# Side-chain requirements of a minibinder against anaerobic dimethyl sulfoxide reductase chain B

The starting design was a 64-residue minibinder modelled against chain B of anaerobic dimethyl sulfoxide reductase from the Terrabacteria group. All structures and binding outcomes described here were predicted by computation, and none was measured in an assay.

Target sequence: MPKVLVVDQGKCTACRRCELACSFKHTGEFNPAAARLTVAVFLDDDYYQPVVCQHCDEPACMAVCPAGAISRDVKTNAVIIDEDRCIGCRMCIMACPFGGTDYSVSEQKVVKCDLCGGEPECVLNCPWGAIEYKEPAGQALDRREQVARKVQAALREVV

Starting binder sequence: GRQYVLRVQGKSPKEVLRRADRHVRTFRRLPKFRVLSRDQYGYVRFEAADSIDPKDIINIIENN

The two are predicted to dock like this:
């Protein structure tokens, strides 16, 4: 069973260590805006939600990609973007129900989590256990659905 | 030593610079760290000895 990122938002403190580690790994800079995950902060509810690609079994981003740039890595089972094939259309961003794909100004391309090749820096740098890299269980799948609903609701409130 | 960049975040340009200056002061107090620059956009460039693990740098940044 391939490992995935499993998020427990109840343990998250919005400290941003995961964003610093992710951005450093991918760009060489400690820059939360360049991270491939985001901790969404809902201060009225004291609610902090790490938002990251779920590497879905049936990825909407792969299905909509007109350039065939999105595929599954054979080593990690991660859903990855081939930047040489990507045309920058951003259809994957609109299709993702989890907010797991975004445009990076720092890297000047569409980006998403790639599991860091099997050693996710966000997990290694989370002292709270709010993000783990493990085989999914039924409860983890239920949390994925719950996260998608909360992300969609949060996006509507910002509008 | 190895060179690093931190992009400081904040709600306004003034808050960004205030937070950046706080990080500069913290880095200047630490042995094995040296501040190289801080620009008007909140980029702090610094050097840390090769013995310093980036995970420790992340903790210093977040505990500040």
């Amino acid at each position: 069973m391939p490992k995935v990122l499993v998020v427990d938002q109840g343990k998250c403190t919005a400290c941003r260590r995961c964003e610093l580690a992710c951005s450093f790994k991918h760009t060489g800079e400690f820059n939360p805006a360049a991270a491939r995950l985001t901790v969404a902060v809902f201060l009225d509810d004291d609610y902090y939600q790490p938002v990251v690609c779920q590497h879905c079994d049936e990825p909407a981003c792969m299905a909509v990609c007109p350039a065939g740039a999105i595929s599954r890595d054979v080593k990690t089972n991660a859903v990855i973007i081939d930047e040489d094939r990507c045309i920058g259309c951003r259809m994957c961003i609109m299709a993702c129900p989890f907010g797991g794909t975004d445009y990076s100004v720092s890297e000047q391309k569409v980006v998403k989590c790639d599991l860091c090749g099997g050693e996710p820096e966000c997990v290694l740098n989370c002292p709270w256990g709010a993000i783990e890299y493990k085989e999914p269980a039924g409860q983890a799948l239920d949390r994925r659905e719950q996260v998608a609903r909360k992300v969609q609701a949060a996006l509507r409130e910002v509008v | 030593g190895r060179q690093y960049v931190l992009r400081v975040q904040g709600k306004s340009p003034k808050e960004v610079l205030r937070r950046a200056d706080r990080h500069v002061r913290t880095f200047r107090r630490l042995p094995k760290f040296r501040v190289l620059s801080r620009d008007q956009y909140g980029y702090v460039r610094f050097e840390a000895a090769d013995s310093i693990d980036p995970k420790d740098i992340i903790n210093i940044i977040e505990n500040n």

The binder met the target mainly through its first strand and second helix. In the strand, Val5 and Arg7 formed backbone hydrogen bonds with the backbone of Phe30, a target loop residue also contacted by binder Tyr4, Leu6, Phe46, Ile57, Ile58 and Ile61. The helix lay against target Arg17, Leu20, Ala21 and Phe24, and its Glu62 formed a salt bridge with target Arg16. Each trial introduced a mutation into the best design so far, termed the parent, and was judged against it.

## 1. p.Gln40Glu

The mutation p.Gln40Glu was predicted to improve binding and was carried forward. Neither glutamine nor glutamate at this binder loop position made a steady contact with the target, so the contacts did not explain the benefit of adding a negative charge.

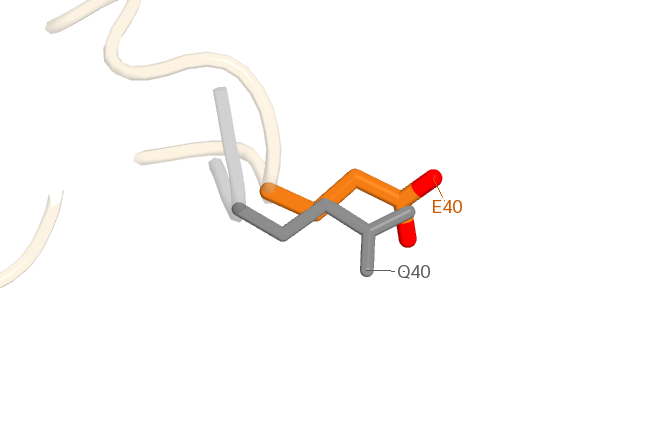
The site of p.Gln40Glu, with the old side chain in gray and the new in orange; target residues, blue in other close-ups, are too distant to appear. Only one of the repeated predictions is pictured each time, with dashes for its possible hydrogen bonds; the description keeps to bonds found in a majority of the models.

## 2. p.Lys55Leu

Predicted binding was weaker with p.Lys55Leu, and the parent was kept. In the binder's second helix, Lys55 had formed a hydrogen bond to the backbone of target Leu124, whereas leucine rested against target Asn125. A leucine side chain cannot donate a hydrogen bond, and its new contact apparently did not compensate.

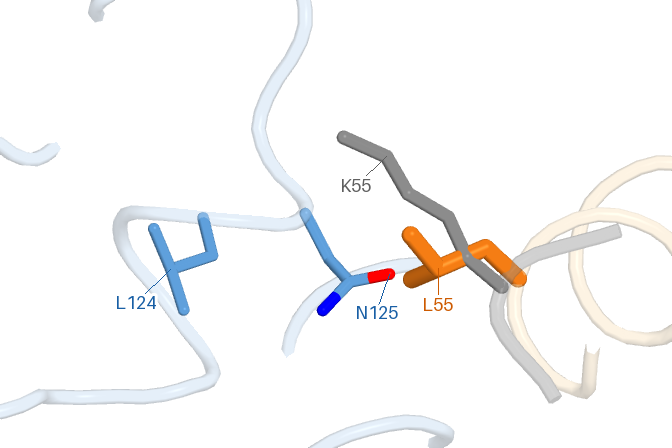
The mutation p.Lys55Leu beside target Leu124 and Asn125.

## 3. p.Val5Ala

With p.Val5Ala, predicted binding was essentially unchanged, and valine stayed. Alanine preserved both the contact with target Glu29 and the backbone hydrogen bond to target Phe30. This strand position therefore seemed to contribute mostly through its main chain.

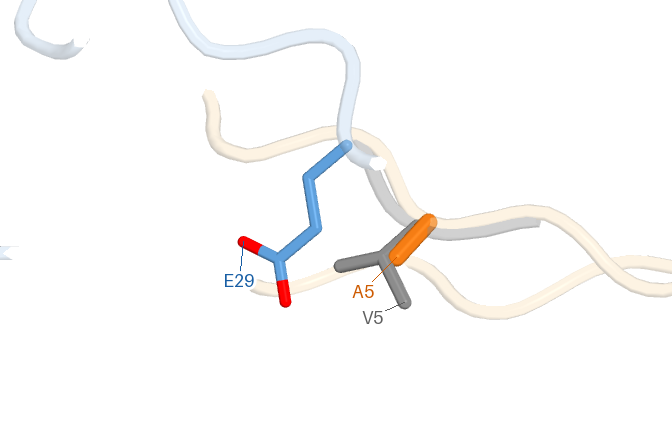
The mutation p.Val5Ala beside target Glu29.

## 4. p.Glu62Trp

The calculation disfavored p.Glu62Trp, which was set aside. In this parent, Glu62 of the second helix touched target Cys15 and Arg17. Tryptophan did the same, but neighboring binder Asn63 lost its hydrogen bond to target Arg17. The bulky indole may have disturbed the polar contacts around that arginine.

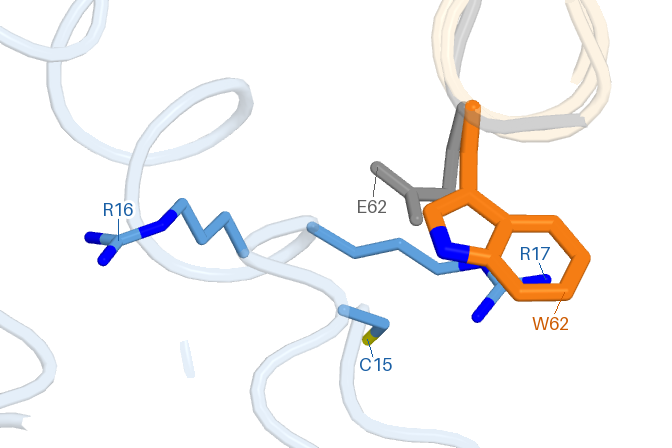
The mutation p.Glu62Trp with target Cys15, Arg16 and Arg17.

## 5. p.Ile58Arg

The p.Ile58Arg variant was predicted to bind far more weakly and was discarded. From the second helix, Ile58 had contacted target Arg17, Leu20, Ala21 and Phe30, but the variant could not be placed reliably on the target. A long, positively charged side chain was probably ill suited to a largely nonpolar patch bordered by another arginine.

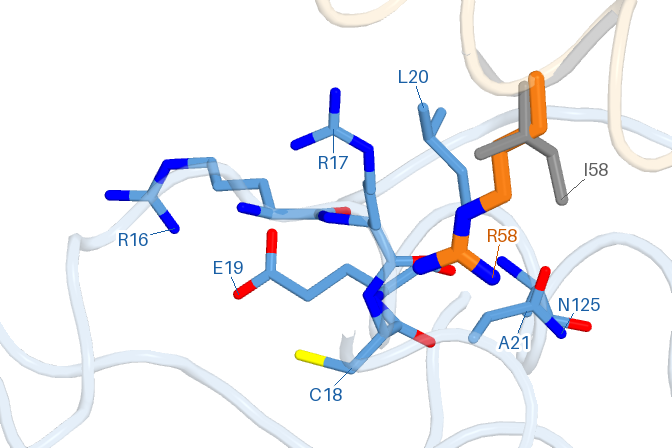
The p.Ile58Arg variant laid onto the parent's pose, with target Arg16 through Ala21 and Asn125.

## 6. p.Leu6Ile

Predicted binding was reduced by p.Leu6Ile, so leucine was retained. Both isomers touched target Phe30 from the first strand, but with isoleucine, binder Phe46 lost its own contact with that residue. Moving the branch closer to the backbone may have worsened the fit around the ring, even though the side chain remained hydrophobic.

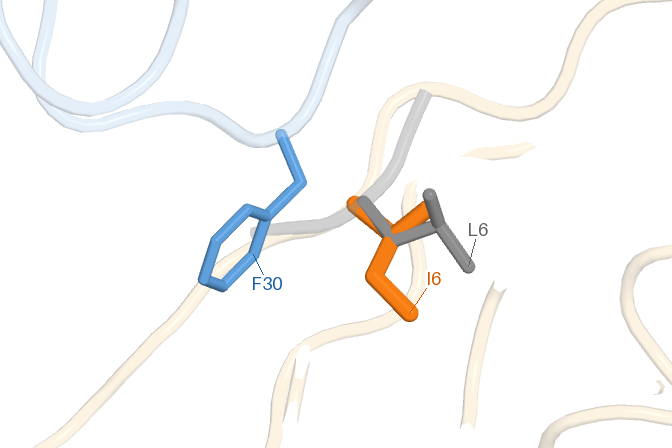
The mutation p.Leu6Ile beside target Phe30.

## 7. p.Leu6Gly

The mutation p.Leu6Gly was predicted to impair binding severely and was not kept. The binder's Leu6 had lain against target Phe30, and without it no dependable binding arrangement emerged. Glycine removes the nonpolar side chain and makes a strand more flexible, and either effect could have contributed.

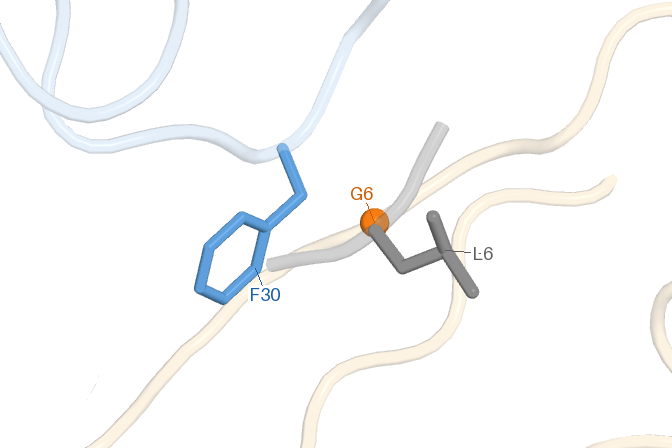
The p.Leu6Gly variant superimposed on the parent's pose, with target Phe30.

## 8. p.Asp53Thr

Predicted binding was stronger with p.Asp53Thr, which joined p.Gln40Glu in the parent. Neither residue at this loop position, just before the binder's second helix, engaged the target consistently, and the contacts left the gain unexplained. Binder Phe46 lost its contact with target Phe30 here too, so that loss did not always accompany a poorer outcome.

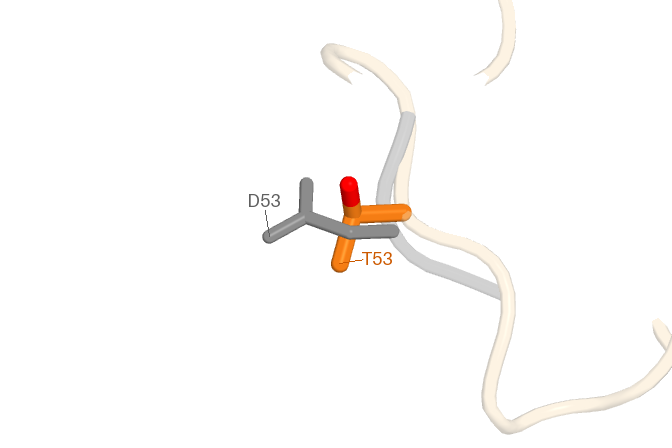
The site of p.Asp53Thr, with no target residue near enough to be drawn.

## 9. p.Ile57Trp

The calculation strongly disfavored p.Ile57Trp, and the parent stood. Ile57 in the second helix had been among the residues surrounding target Phe30, whereas the variant's position on the target was uncertain. Tryptophan is also hydrophobic, which suggested that its size or shape was the difficulty.

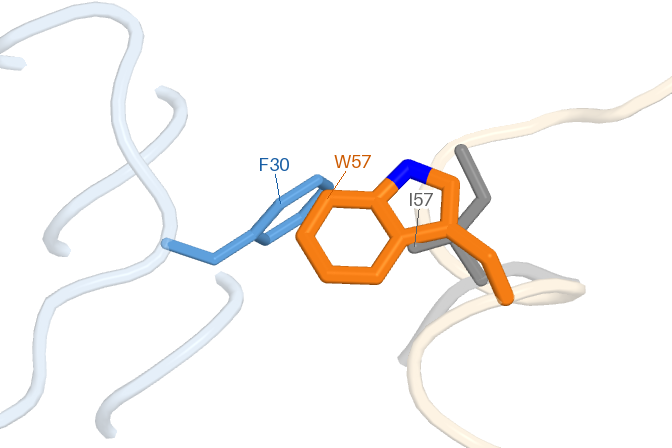
The p.Ile57Trp variant laid onto the parent's pose, with target Phe30.

## 10. p.Gln9Glu

The mutation p.Gln9Glu left predicted binding about the same and was not adopted. This binder loop residue stayed against target Pro32 while exchanging a hydrogen bond to target Asn31 for a salt bridge with target Arg16. The two polar interactions may have been of similar value.

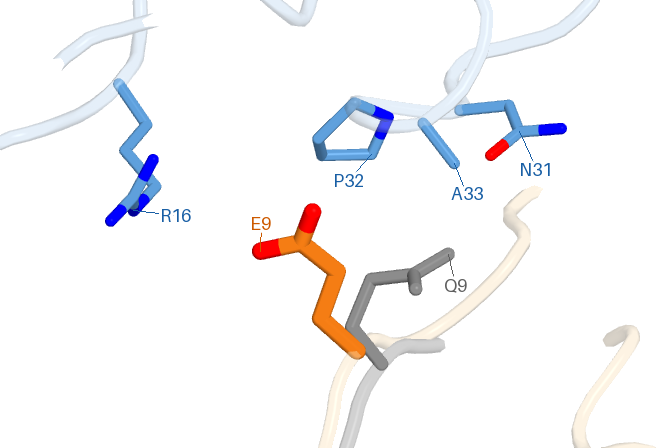
The mutation p.Gln9Glu with target Arg16, Asn31, Pro32 and Ala33.

## 11. p.Tyr4Phe

The p.Tyr4Phe variant was predicted to bind about as tightly as the parent, which was kept. Either ring in the first strand lay against target Phe24 and Phe30, suggesting that the aromatic surface mattered more than the tyrosine hydroxyl.

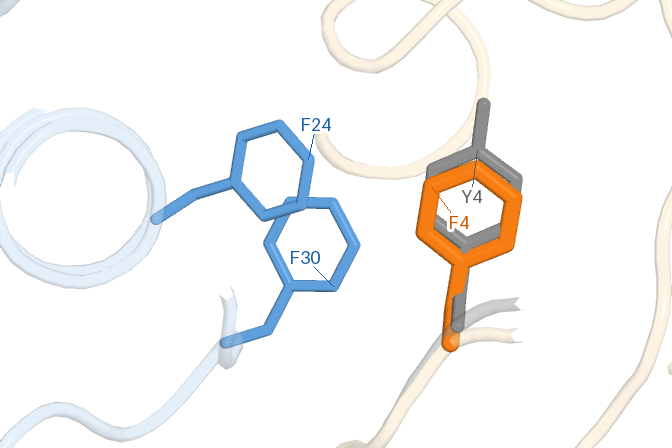
The mutation p.Tyr4Phe beside target Phe24 and Phe30.

## 12. p.Leu6Gln

Predicted binding was much weaker with p.Leu6Gln, and leucine again remained. The parent's contact between Leu6 and target Phe30 gave way to a complex that could not be modelled with confidence. Glutamine is close to leucine in size, so its polar amide was probably a poor partner for this hydrophobic cluster.

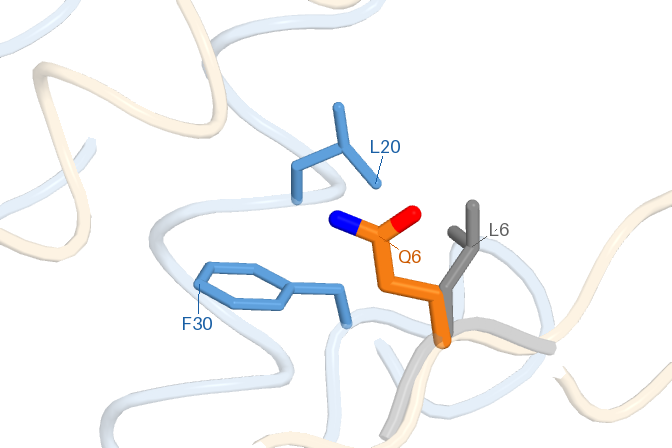
The p.Leu6Gln variant superimposed on the parent's pose, with target Leu20 and Phe30.

## 13. p.Val5Phe

The mutation p.Val5Phe was predicted to impair binding and was dropped. Phenylalanine kept the contact with target Glu29 and the backbone hydrogen bond to target Phe30. Nearby, binder Arg7 gained a salt bridge with target Glu29, while binder Gln9 lost its hydrogen bond to target Asn31. Since alanine had been tolerated, the larger ring may have shifted the local contacts unfavorably.

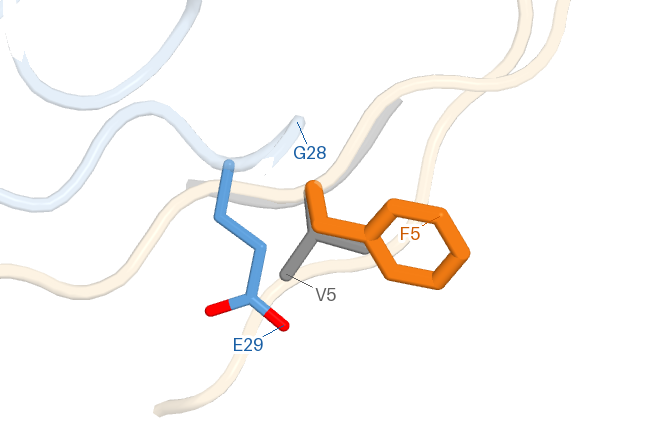
The mutation p.Val5Phe beside target Gly28 and Glu29.

## 14. p.Glu62Ala

The calculation favored p.Glu62Ala, and this variant became the parent. Glutamate had touched target Cys15, Arg16, Arg17 and Leu20, whereas alanine reached only Arg17, and binder Phe46 regained its contact with target Phe30. Taken with the tryptophan result, this suggested that a small, helix-favoring residue suited the position better than a larger one.

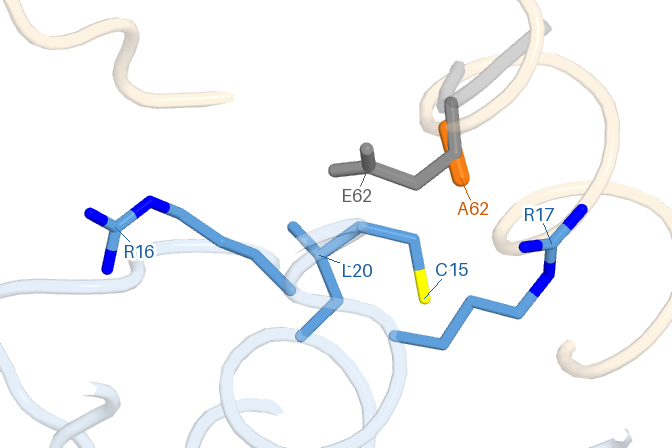
The mutation p.Glu62Ala with target Cys15, Arg16, Arg17 and Leu20.

## 15. p.Arg7Lys

Predicted binding was effectively unchanged by p.Arg7Lys, so arginine stayed in the first strand. Lysine maintained the backbone hydrogen bond to target Phe30 and the contact with target Asn31, although binder Phe46 no longer touched Phe30. Preserving the charge and backbone pairing was apparently sufficient.

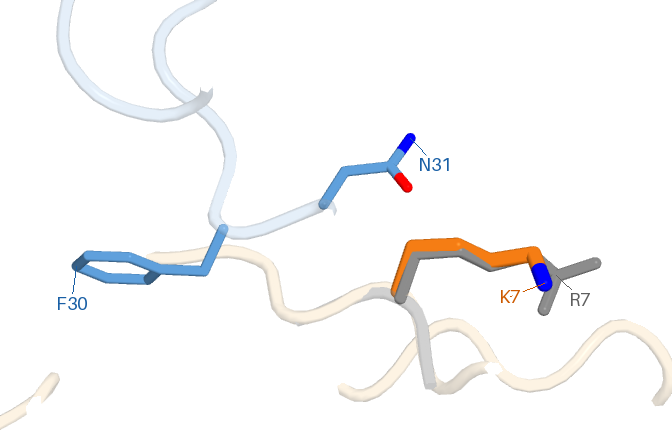
The mutation p.Arg7Lys beside target Phe30 and Asn31.

## 16. p.Asn59Phe

The p.Asn59Phe variant was predicted to bind more weakly and was not retained. Asn59 in the second helix had formed a hydrogen bond to target Arg17, which phenylalanine only grazed. The likely cost was the loss of an amide oxygen able to accept a hydrogen bond from the arginine.

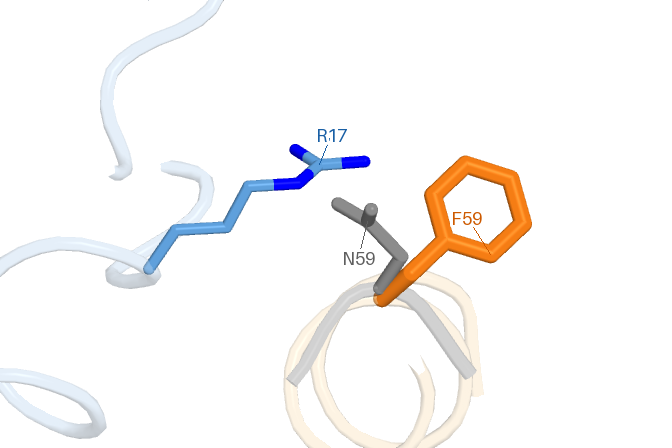
The mutation p.Asn59Phe beside target Arg17.

## The resulting design and the target's preferences

The best design of the series combined p.Gln40Glu, p.Asp53Thr and p.Glu62Ala. It was predicted to bind far more tightly than the starting design, and its interface was modelled with confidence.

Final binder sequence: GRQYVLRVQGKSPKEVLRRADRHVRTFRRLPKFRVLSRDEYGYVRFEAADSITPKDIINIIANN

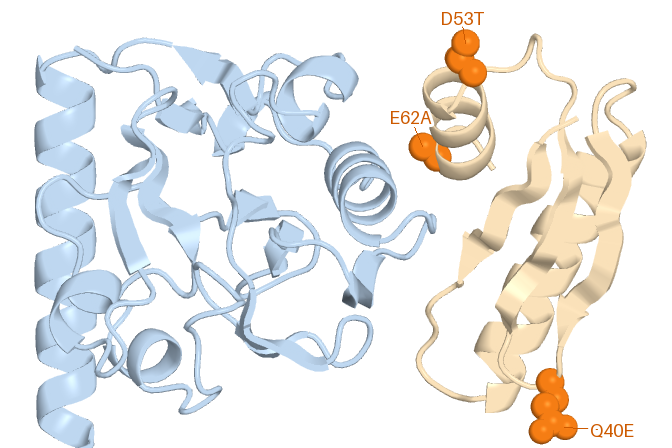
The whole final complex, with the target in pale blue, the binder in pale orange and the side chains that differ from the start as orange spheres.

The predictions favored a binder that surrounded target Phe30 and the adjoining helix with closely fitting nonpolar side chains. Binder Leu6, Ile57 and Ile58 were the most sensitive positions, while position 4 accepted either tyrosine or phenylalanine. Backbone pairing with target Phe30 was served about equally by valine or alanine at binder position 5 and by arginine or lysine at position 7.

Around this core, the calculation preferred hydrogen-bonding side chains at binder positions 55 and 59, facing target Leu124 and Arg17 respectively, and a small residue at 62. It also favored glutamate at 40 and threonine at 53, for reasons the contacts did not reveal. The binder changes it disfavored were glycine, a polar amide or altered branching at 6, arginine at 58, bulky aromatics at 5, 57 and 62, and hydrophobic replacements at 55 and 59.